# Substitutions in a nanobody designed against ribosomal protein L5

The target is 50S ribosomal protein L5 from Candidatus Comchoanobacteraceae.

Target sequence: MTAIKASVSKNKVSAKTGSARQDIEKQVMKKYGLKSNMAVPKVIKVTVNMGLGQNANDKKELENALQEMALITGQKPVVTKVRKSEANFKIRQGWPIGIKVTLRKERMDDFINYLLTMTMPAVREFRGIKKQSLDQQGNLSLGIPDQSVFRSIPFEMILSIHGLDITVTTSGRNREMSYDVLKLMGFPFIEKEEGGSNGN

Starting nanobody, numbered sequentially along the chain: EVQLQASGGGLVQPGGSLRLSCAASGITYRINVMSWYRQAPGKQREVVATINVAGTTKYQDSVEGRFTISRDMAKNTVYLQMNSLKPEDTAVYFCNAESLFSDPKQYWGQGTQVTVSS

Folding the sequences together gives this model.
């Protein structure tokens, strides 16, 4: 592995840095010419959504999914429901379609750490987060295809495999800046996107 | 609340080695970064090494190549392997834990004395 000597990181910490957050802020401020640490993106919230589709109408499936989400996030989820009827009343207002939780502050920190240290390493063939998963405002969207990778769920509780959509909302208005901040905080981004693999 | 217990200090000759350990207890799942700091007599406390949840490490220039920080996630313990010790490494060493995403909180352990002298 070639030592990274670019502007991102020298694998060094300044002796006068009073905290790791200050060190990250200084690096980003220097790279982007920012005058205030208030301009450096922060993680604001994490939203976790589990779509249940047809299983949302099965009380056993719905109740199990609610318990699974509570174990994963440490917070009681809410049921997402159809807001209005569509096309000839085939879909009725008020029907459950999934479950959702929004995490802030300490519970957000706990979930992110769990995701980074336990969950993502357990995903089969996980190669890292694509930079394209960040939108133009610097918010990150992740898909976990199988909730069973969350070890806090007892195996016997799982009735059906459901994917999770995880959104990390940042205060950034810039994809590149949020990327740098999240990478320095330990999010495992892919170092090489779409390798130019031209046969020999 | 997070509680940190540091140990492993002592007296060692120049060129010697020591391994510091710091065990974290309490609400440890909020910790994103663990660090070692040191404070020599009459000087300000300074950061020596850090390790984050991804395993990324960073070192102060004066210790790079000689010190290695590592973390045992199962035991919630961080280690500092100190090799090729010099008299200027003499200090009280403190471990530190920090949350990065919410309002910043740092937790400090009690210090452990490292003395490098012939």
């Amino acid at each position: 592995m070639t030592a990274i000597k670019a502007s991102v990181s020298k694998n060094k910490v300044s002796a006068k840095t009073g905290s790791a957050r200050q060190d990250i802020e200084k690096q980003v401020m220097k790279k982007y010419g920012l005058k205030s640490n208030m301009a450096v993106p922060k993680v604001i919230k994490v939203t976790v959504n589990m779509g249940l589709g047809q299983n949302a109408n099965d009380k056993k499936e719905l109740e199990n999914a609610l318990q699974e989400m509570a174990l994963i996030t440490g917070q009681k989820p809410v049921v997402t429901k159809v807001r209005k009827s569509e096309a000839n009343f085939k879909i009725r207002q008020g029907w459950p379609i999934g479950i959702k939780v929004t995490l802030r502050k300490e519970r957000m920190d706990d979930f992110i750490n769990y995701l980074l240290t336990m969950t993502m390493p357990a995903v089969r063939e996980f190669r890292g987060i694509k930079k394209q998963s960040l939108d133009q405002q610097g918010n990150l969207s992740l898909g976990i295809p199988d909730q069973s990778v969350f070890r806090s769920i007892p195996f016997e509780m799982i009735l059906s495999i459901h994917g999770l959509d995880i959104t990390v909302t940042t205060s950034g208005r810039n994809r590149e800046m949020s990327y740098d901040v999240l990478k320095l905080m330990g999010f495992p981004f892919i170092e090489k996107e779409e390798g130019g693999s031209n046969g020999n | 609340e997070v509680q940190l217990q540091a140990s492993g200090g002592g007296l060692v000759q120049p060129g010697g080695s020591l391994r510091l350990s710091c065990a974290a207890s309490g609400i440890t799942y909020r910790i994103n970064v663990m660090s070692w700091y040191r404070q020599a007599p009459g000087k300000q406390r300074e950061v020596v090494a850090t390790i984050n949840v991804a395993g990324t490490t960073k070192y102060q220039d004066s210790v790079e190549g000689r010190f290695t920080i590592s973390r045992d996630m199962a035991k919630n313990t961080v280690y500092l392997q100190m090799n090729s010790l010099k008299p200027e490494d003499t200090a009280v060493y403190f471990c530190n834990a920090e949350s990065l995403f919410s309002d910043p909180k740092q937790y400090w352990g009690q210090g452990t004395q490292v003395t490098v002298s012939s």

All structures and changes in binding described here are computational predictions, not laboratory measurements.

Round 1. F101R replaces a phenylalanine in the nanobody's CDR3 that nestles among target residues V43, D109, I112, M185 and F187. The predicted effect is strongly negative, and the starting design is retained. The variant cannot be placed on the target with confidence, probably because this largely hydrophobic pocket is a costly place to bury a charge.

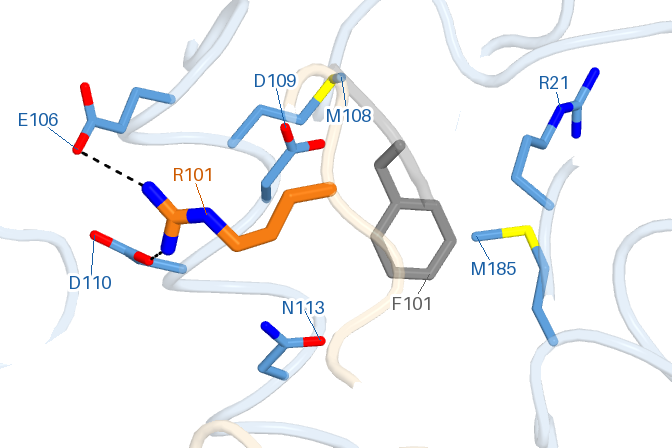
F101R, with the old side chain in gray, the new one in orange, and target residues including D109, N113 and M185 in blue. Throughout, dashed lines are the polar contacts of just the one model drawn; the discussion ignores those that don't recur across predictions.

Round 2. P104W puts tryptophan at a CDR3 position where proline makes no consistent contact with the target. This has a large negative predicted effect, so proline stays. No reliable complex emerges, and lost contacts do not explain the result. The bulky indole may crowd the interface or reshape the loop.

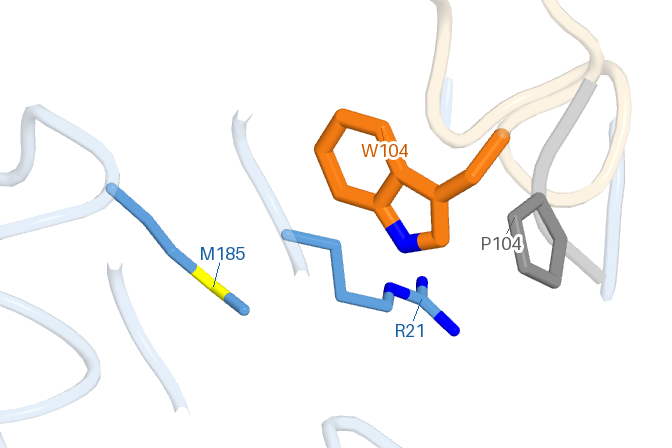
P104W overlaid on the earlier design's pose, near target R21 and M185.

Round 3. V33F enlarges a CDR1 valine that rests against target A20. Relative to the starting design, the predicted effect is sharply negative, and the substitution is dropped. The binding mode becomes uncertain, which suggests that the space beside this target helix is too tight for a phenyl ring.

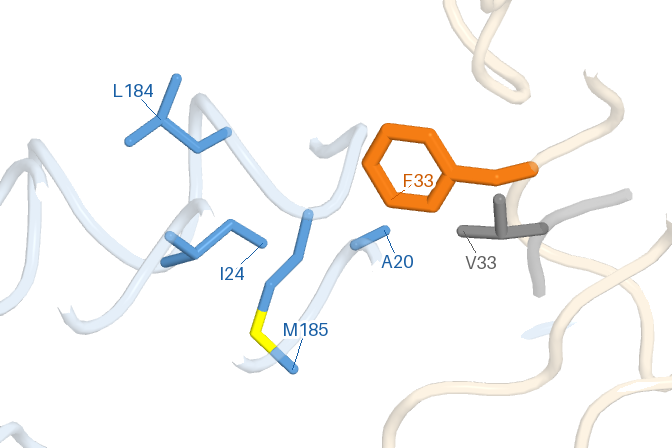
V33F with target A20, I24, L184 and M185.

Round 4. Y59N changes a CDR2 tyrosine whose main chain hydrogen-bonds to that of target N11 and V13. The predicted effect is negative, and tyrosine is kept. The variant has no dependable placement. Asparagine offers the same backbone groups, so the aromatic side chain may help hold this segment in position for pairing.

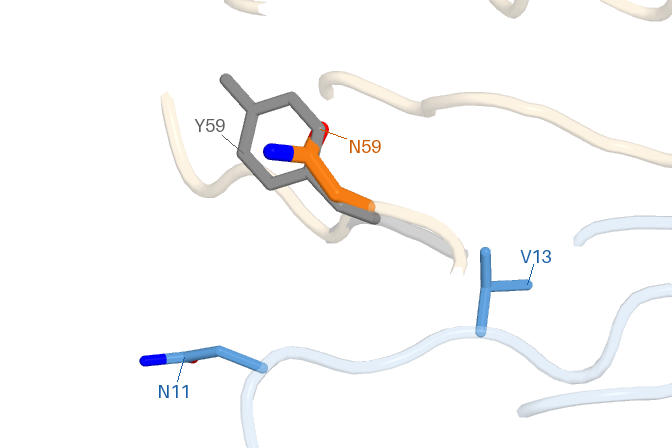
Y59N superimposed on the earlier pose, beside target N11 and V13.

Round 5. Y29R replaces a CDR1 tyrosine that lies against target D110 and hydrogen-bonds through its backbone to target N113. The predicted effect is positive, making this the best design so far. Arginine preserves those contacts and adds a salt bridge to D110. Matching the acidic residue with a positive charge is the likely source of the gain.

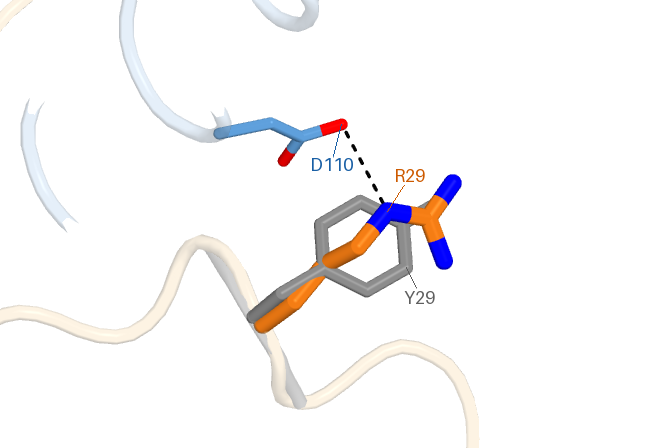
Y29R with target D110.

Round 6. R30I alters the neighboring CDR1 arginine, which contacts target E106, D109 and D110 and forms a salt bridge with D110. A strongly negative predicted effect follows, and R30 remains. The model finds no convincing arrangement for the variant, plausibly because a short, nonpolar side chain cannot complement this acidic patch.

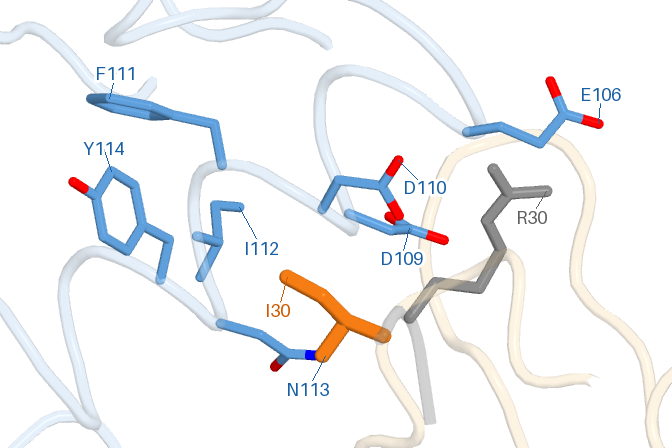
R30I overlaid on the earlier pose, with target residues including E106, D109, D110 and N113.

Round 7. P104D returns to the CDR3 proline, which in the best design so far leans on target R21. The predicted effect is essentially neutral, and the substitution is not carried forward. Aspartate makes no lasting contact, even with the oppositely charged R21. The proline's contact therefore seems dispensable, and the result with tryptophan more likely reflects added bulk.

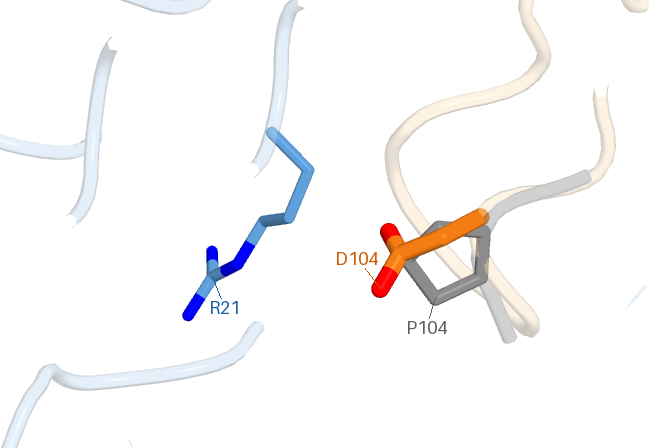
P104D with target R21.

Round 8. I31L swaps a CDR1 isoleucine, whose backbone hydrogen-bonds to target N113, for its isomer. The predicted effect is negative by a wide margin, so isoleucine stays. No well-defined complex is obtained, which the backbone contact alone does not explain. The β-branched side chain may help set the shape of the loop.

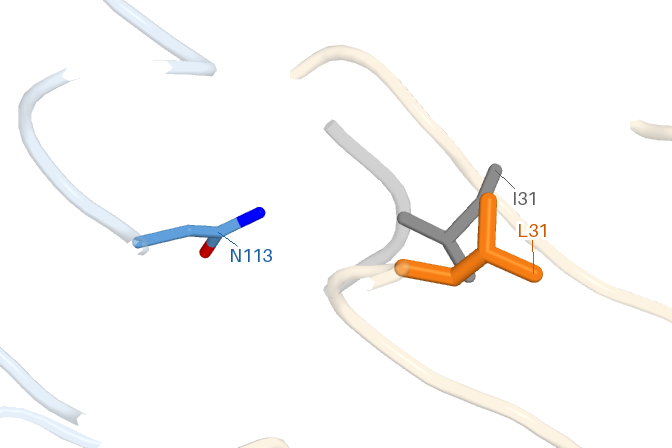
I31L laid onto the earlier pose, beside target N113.

Round 9. E98Y replaces a CDR3 glutamate that sits against target S19 and A20 and hydrogen-bonds to the backbone of A20 and R21. Its predicted effect is strongly negative, and it is discarded. The nanobody's position becomes unreliable. A carboxylate suits the exposed amide groups at the start of a helix, an arrangement that tyrosine probably cannot reproduce.

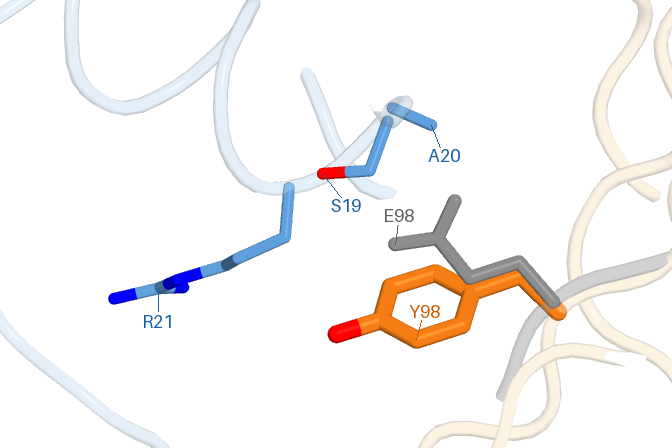
E98Y superimposed on the earlier pose, with target S19, A20 and R21.

Round 10. S102D changes a CDR3 serine that touches target K105 and hydrogen-bonds to target D109 through both backbone and side chain. The predicted effect is heavily negative, leaving serine in place. The variant yields no trustworthy interface. Aspartate lacks the hydroxyl that presumably donates a hydrogen bond to D109, and its charge may also repel that residue.

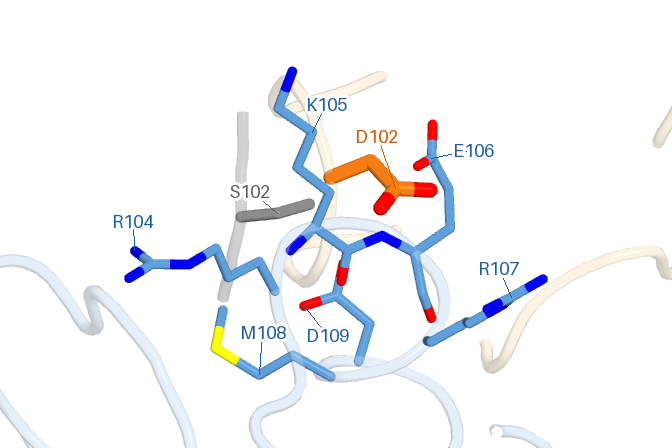
S102D overlaid on the earlier pose, with target residues including K105, E106 and D109.

Round 11. Y59W introduces tryptophan at the CDR2 position whose backbone pairs with target N11 and V13. Here the predicted effect is positive, and W59 joins R29 in the best design so far. The backbone pairing persists, and the residue now also packs against N11. Together with Y59N, this suggests that a broad aromatic surface supports the association with this target loop.

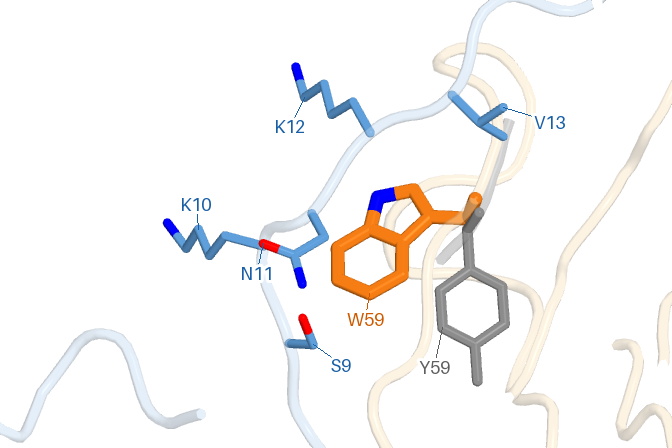
Y59W with target S9, K10, N11, K12 and V13.

Round 12. S102Q puts a longer, uncharged side chain in place of the CDR3 serine that contacts target K105 and hydrogen-bonds to D109. With a large negative predicted effect, it is set aside. The complex cannot be modelled confidently. Since glutamine and aspartate both fare poorly, charge is unlikely to be the whole explanation, and the site probably calls for a small hydroxyl-bearing residue.

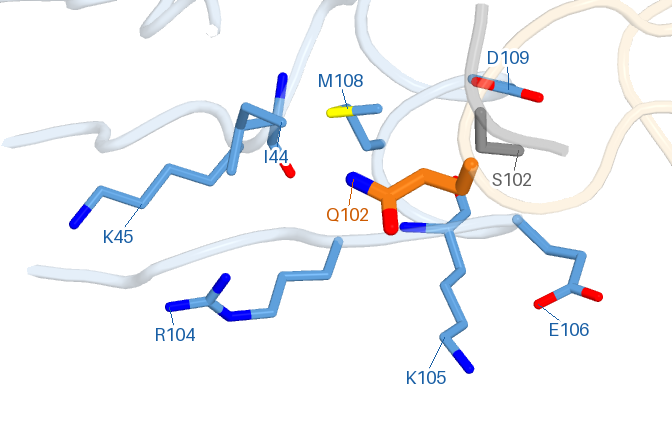
S102Q laid onto the earlier pose, with target residues including K105, M108 and D109.

Round 13. E98M exchanges the CDR3 glutamate, which touches target S19 and A20 and bonds to the backbone of A20 and R21, for a nonpolar residue of similar length. The predicted effect is sharply negative, and glutamate is retained. No binding mode can be assigned with confidence. Methionine and tyrosine both lack the carboxylate, which points to its hydrogen bonds as the important feature.

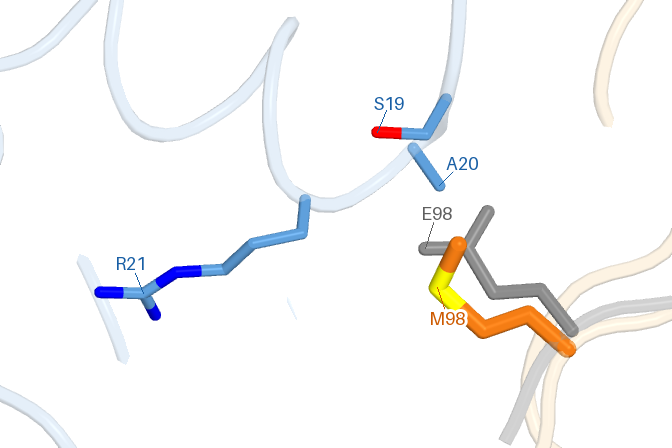
E98M overlaid on the earlier pose, with target S19, A20 and R21.

Round 14. N32I replaces a CDR1 asparagine whose side chain hydrogen-bonds to target N113. Against the best design so far, the predicted effect is strongly negative, so N32 stays. The variant's placement is uncertain. Isoleucine cannot form that hydrogen bond, and its loss may loosen the network that CDR1 builds around N113.

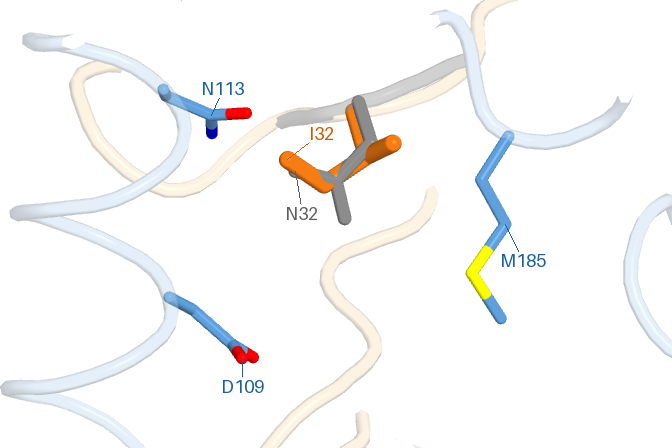
N32I superimposed on the earlier pose, with target D109, N113 and M185.

Round 15. S99Y puts tyrosine in place of a CDR3 serine that hydrogen-bonds to target D109. The predicted effect is positive, and the substitution is kept. Tyrosine gives up that hydrogen bond and only grazes target E106 and D109, so its direct contacts do not account for the improvement.

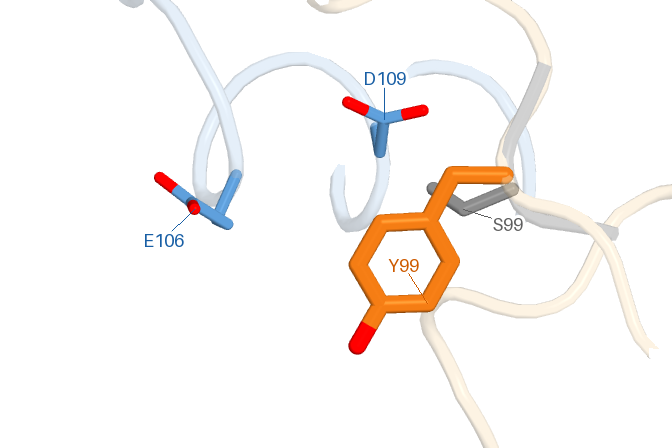
S99Y with target E106 and D109.

The best design overall is Y29R/Y59W/S99Y. Its interface is modelled with confidence, and the combined predicted effect relative to the starting nanobody is strongly positive.

Final sequence: EVQLQASGGGLVQPGGSLRLSCAASGITRRINVMSWYRQAPGKQREVVATINVAGTTKWQDSVEGRFTISRDMAKNTVYLQMNSLKPEDTAVYFCNAEYLFSDPKQYWGQGTQVTVSS

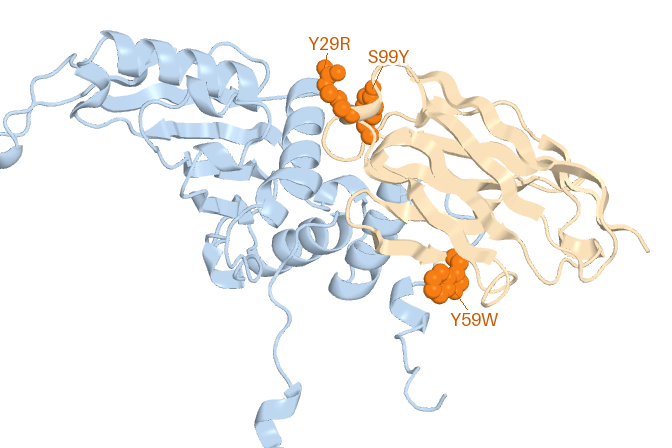
The final complex, with the target in pale blue, the nanobody in pale orange and the Y29R/Y59W/S99Y side chains as orange spheres.

Against this target, the predictions favor a CDR1 that meets the acidic helix with positive charge, as nanobody R29 and R30 do at target D110. They also favor isoleucine at 31, a hydrogen-bonding N32 facing target N113, and a compact V33 against target A20. In CDR3, they favor a carboxylate at 98 for the backbone of target A20 and R21, a hydrophobic ring at 101 for the pocket lined by target V43, I112, M185 and F187, and a small hydroxyl side chain at 102 for target D109. Tyrosine is preferred to serine at 99, for reasons that remain unclear. In CDR2, a large aromatic residue at 59 suits the segment that pairs with target N11 and V13.

The nanobody changes to avoid, according to the predictions, are a positive charge at 101, added bulk at 33 or 102, a large ring at 104, a small polar residue at 59, and loss of the charged or polar groups at 30, 32 and 98. Even the conservative change to leucine at 31 is disfavored.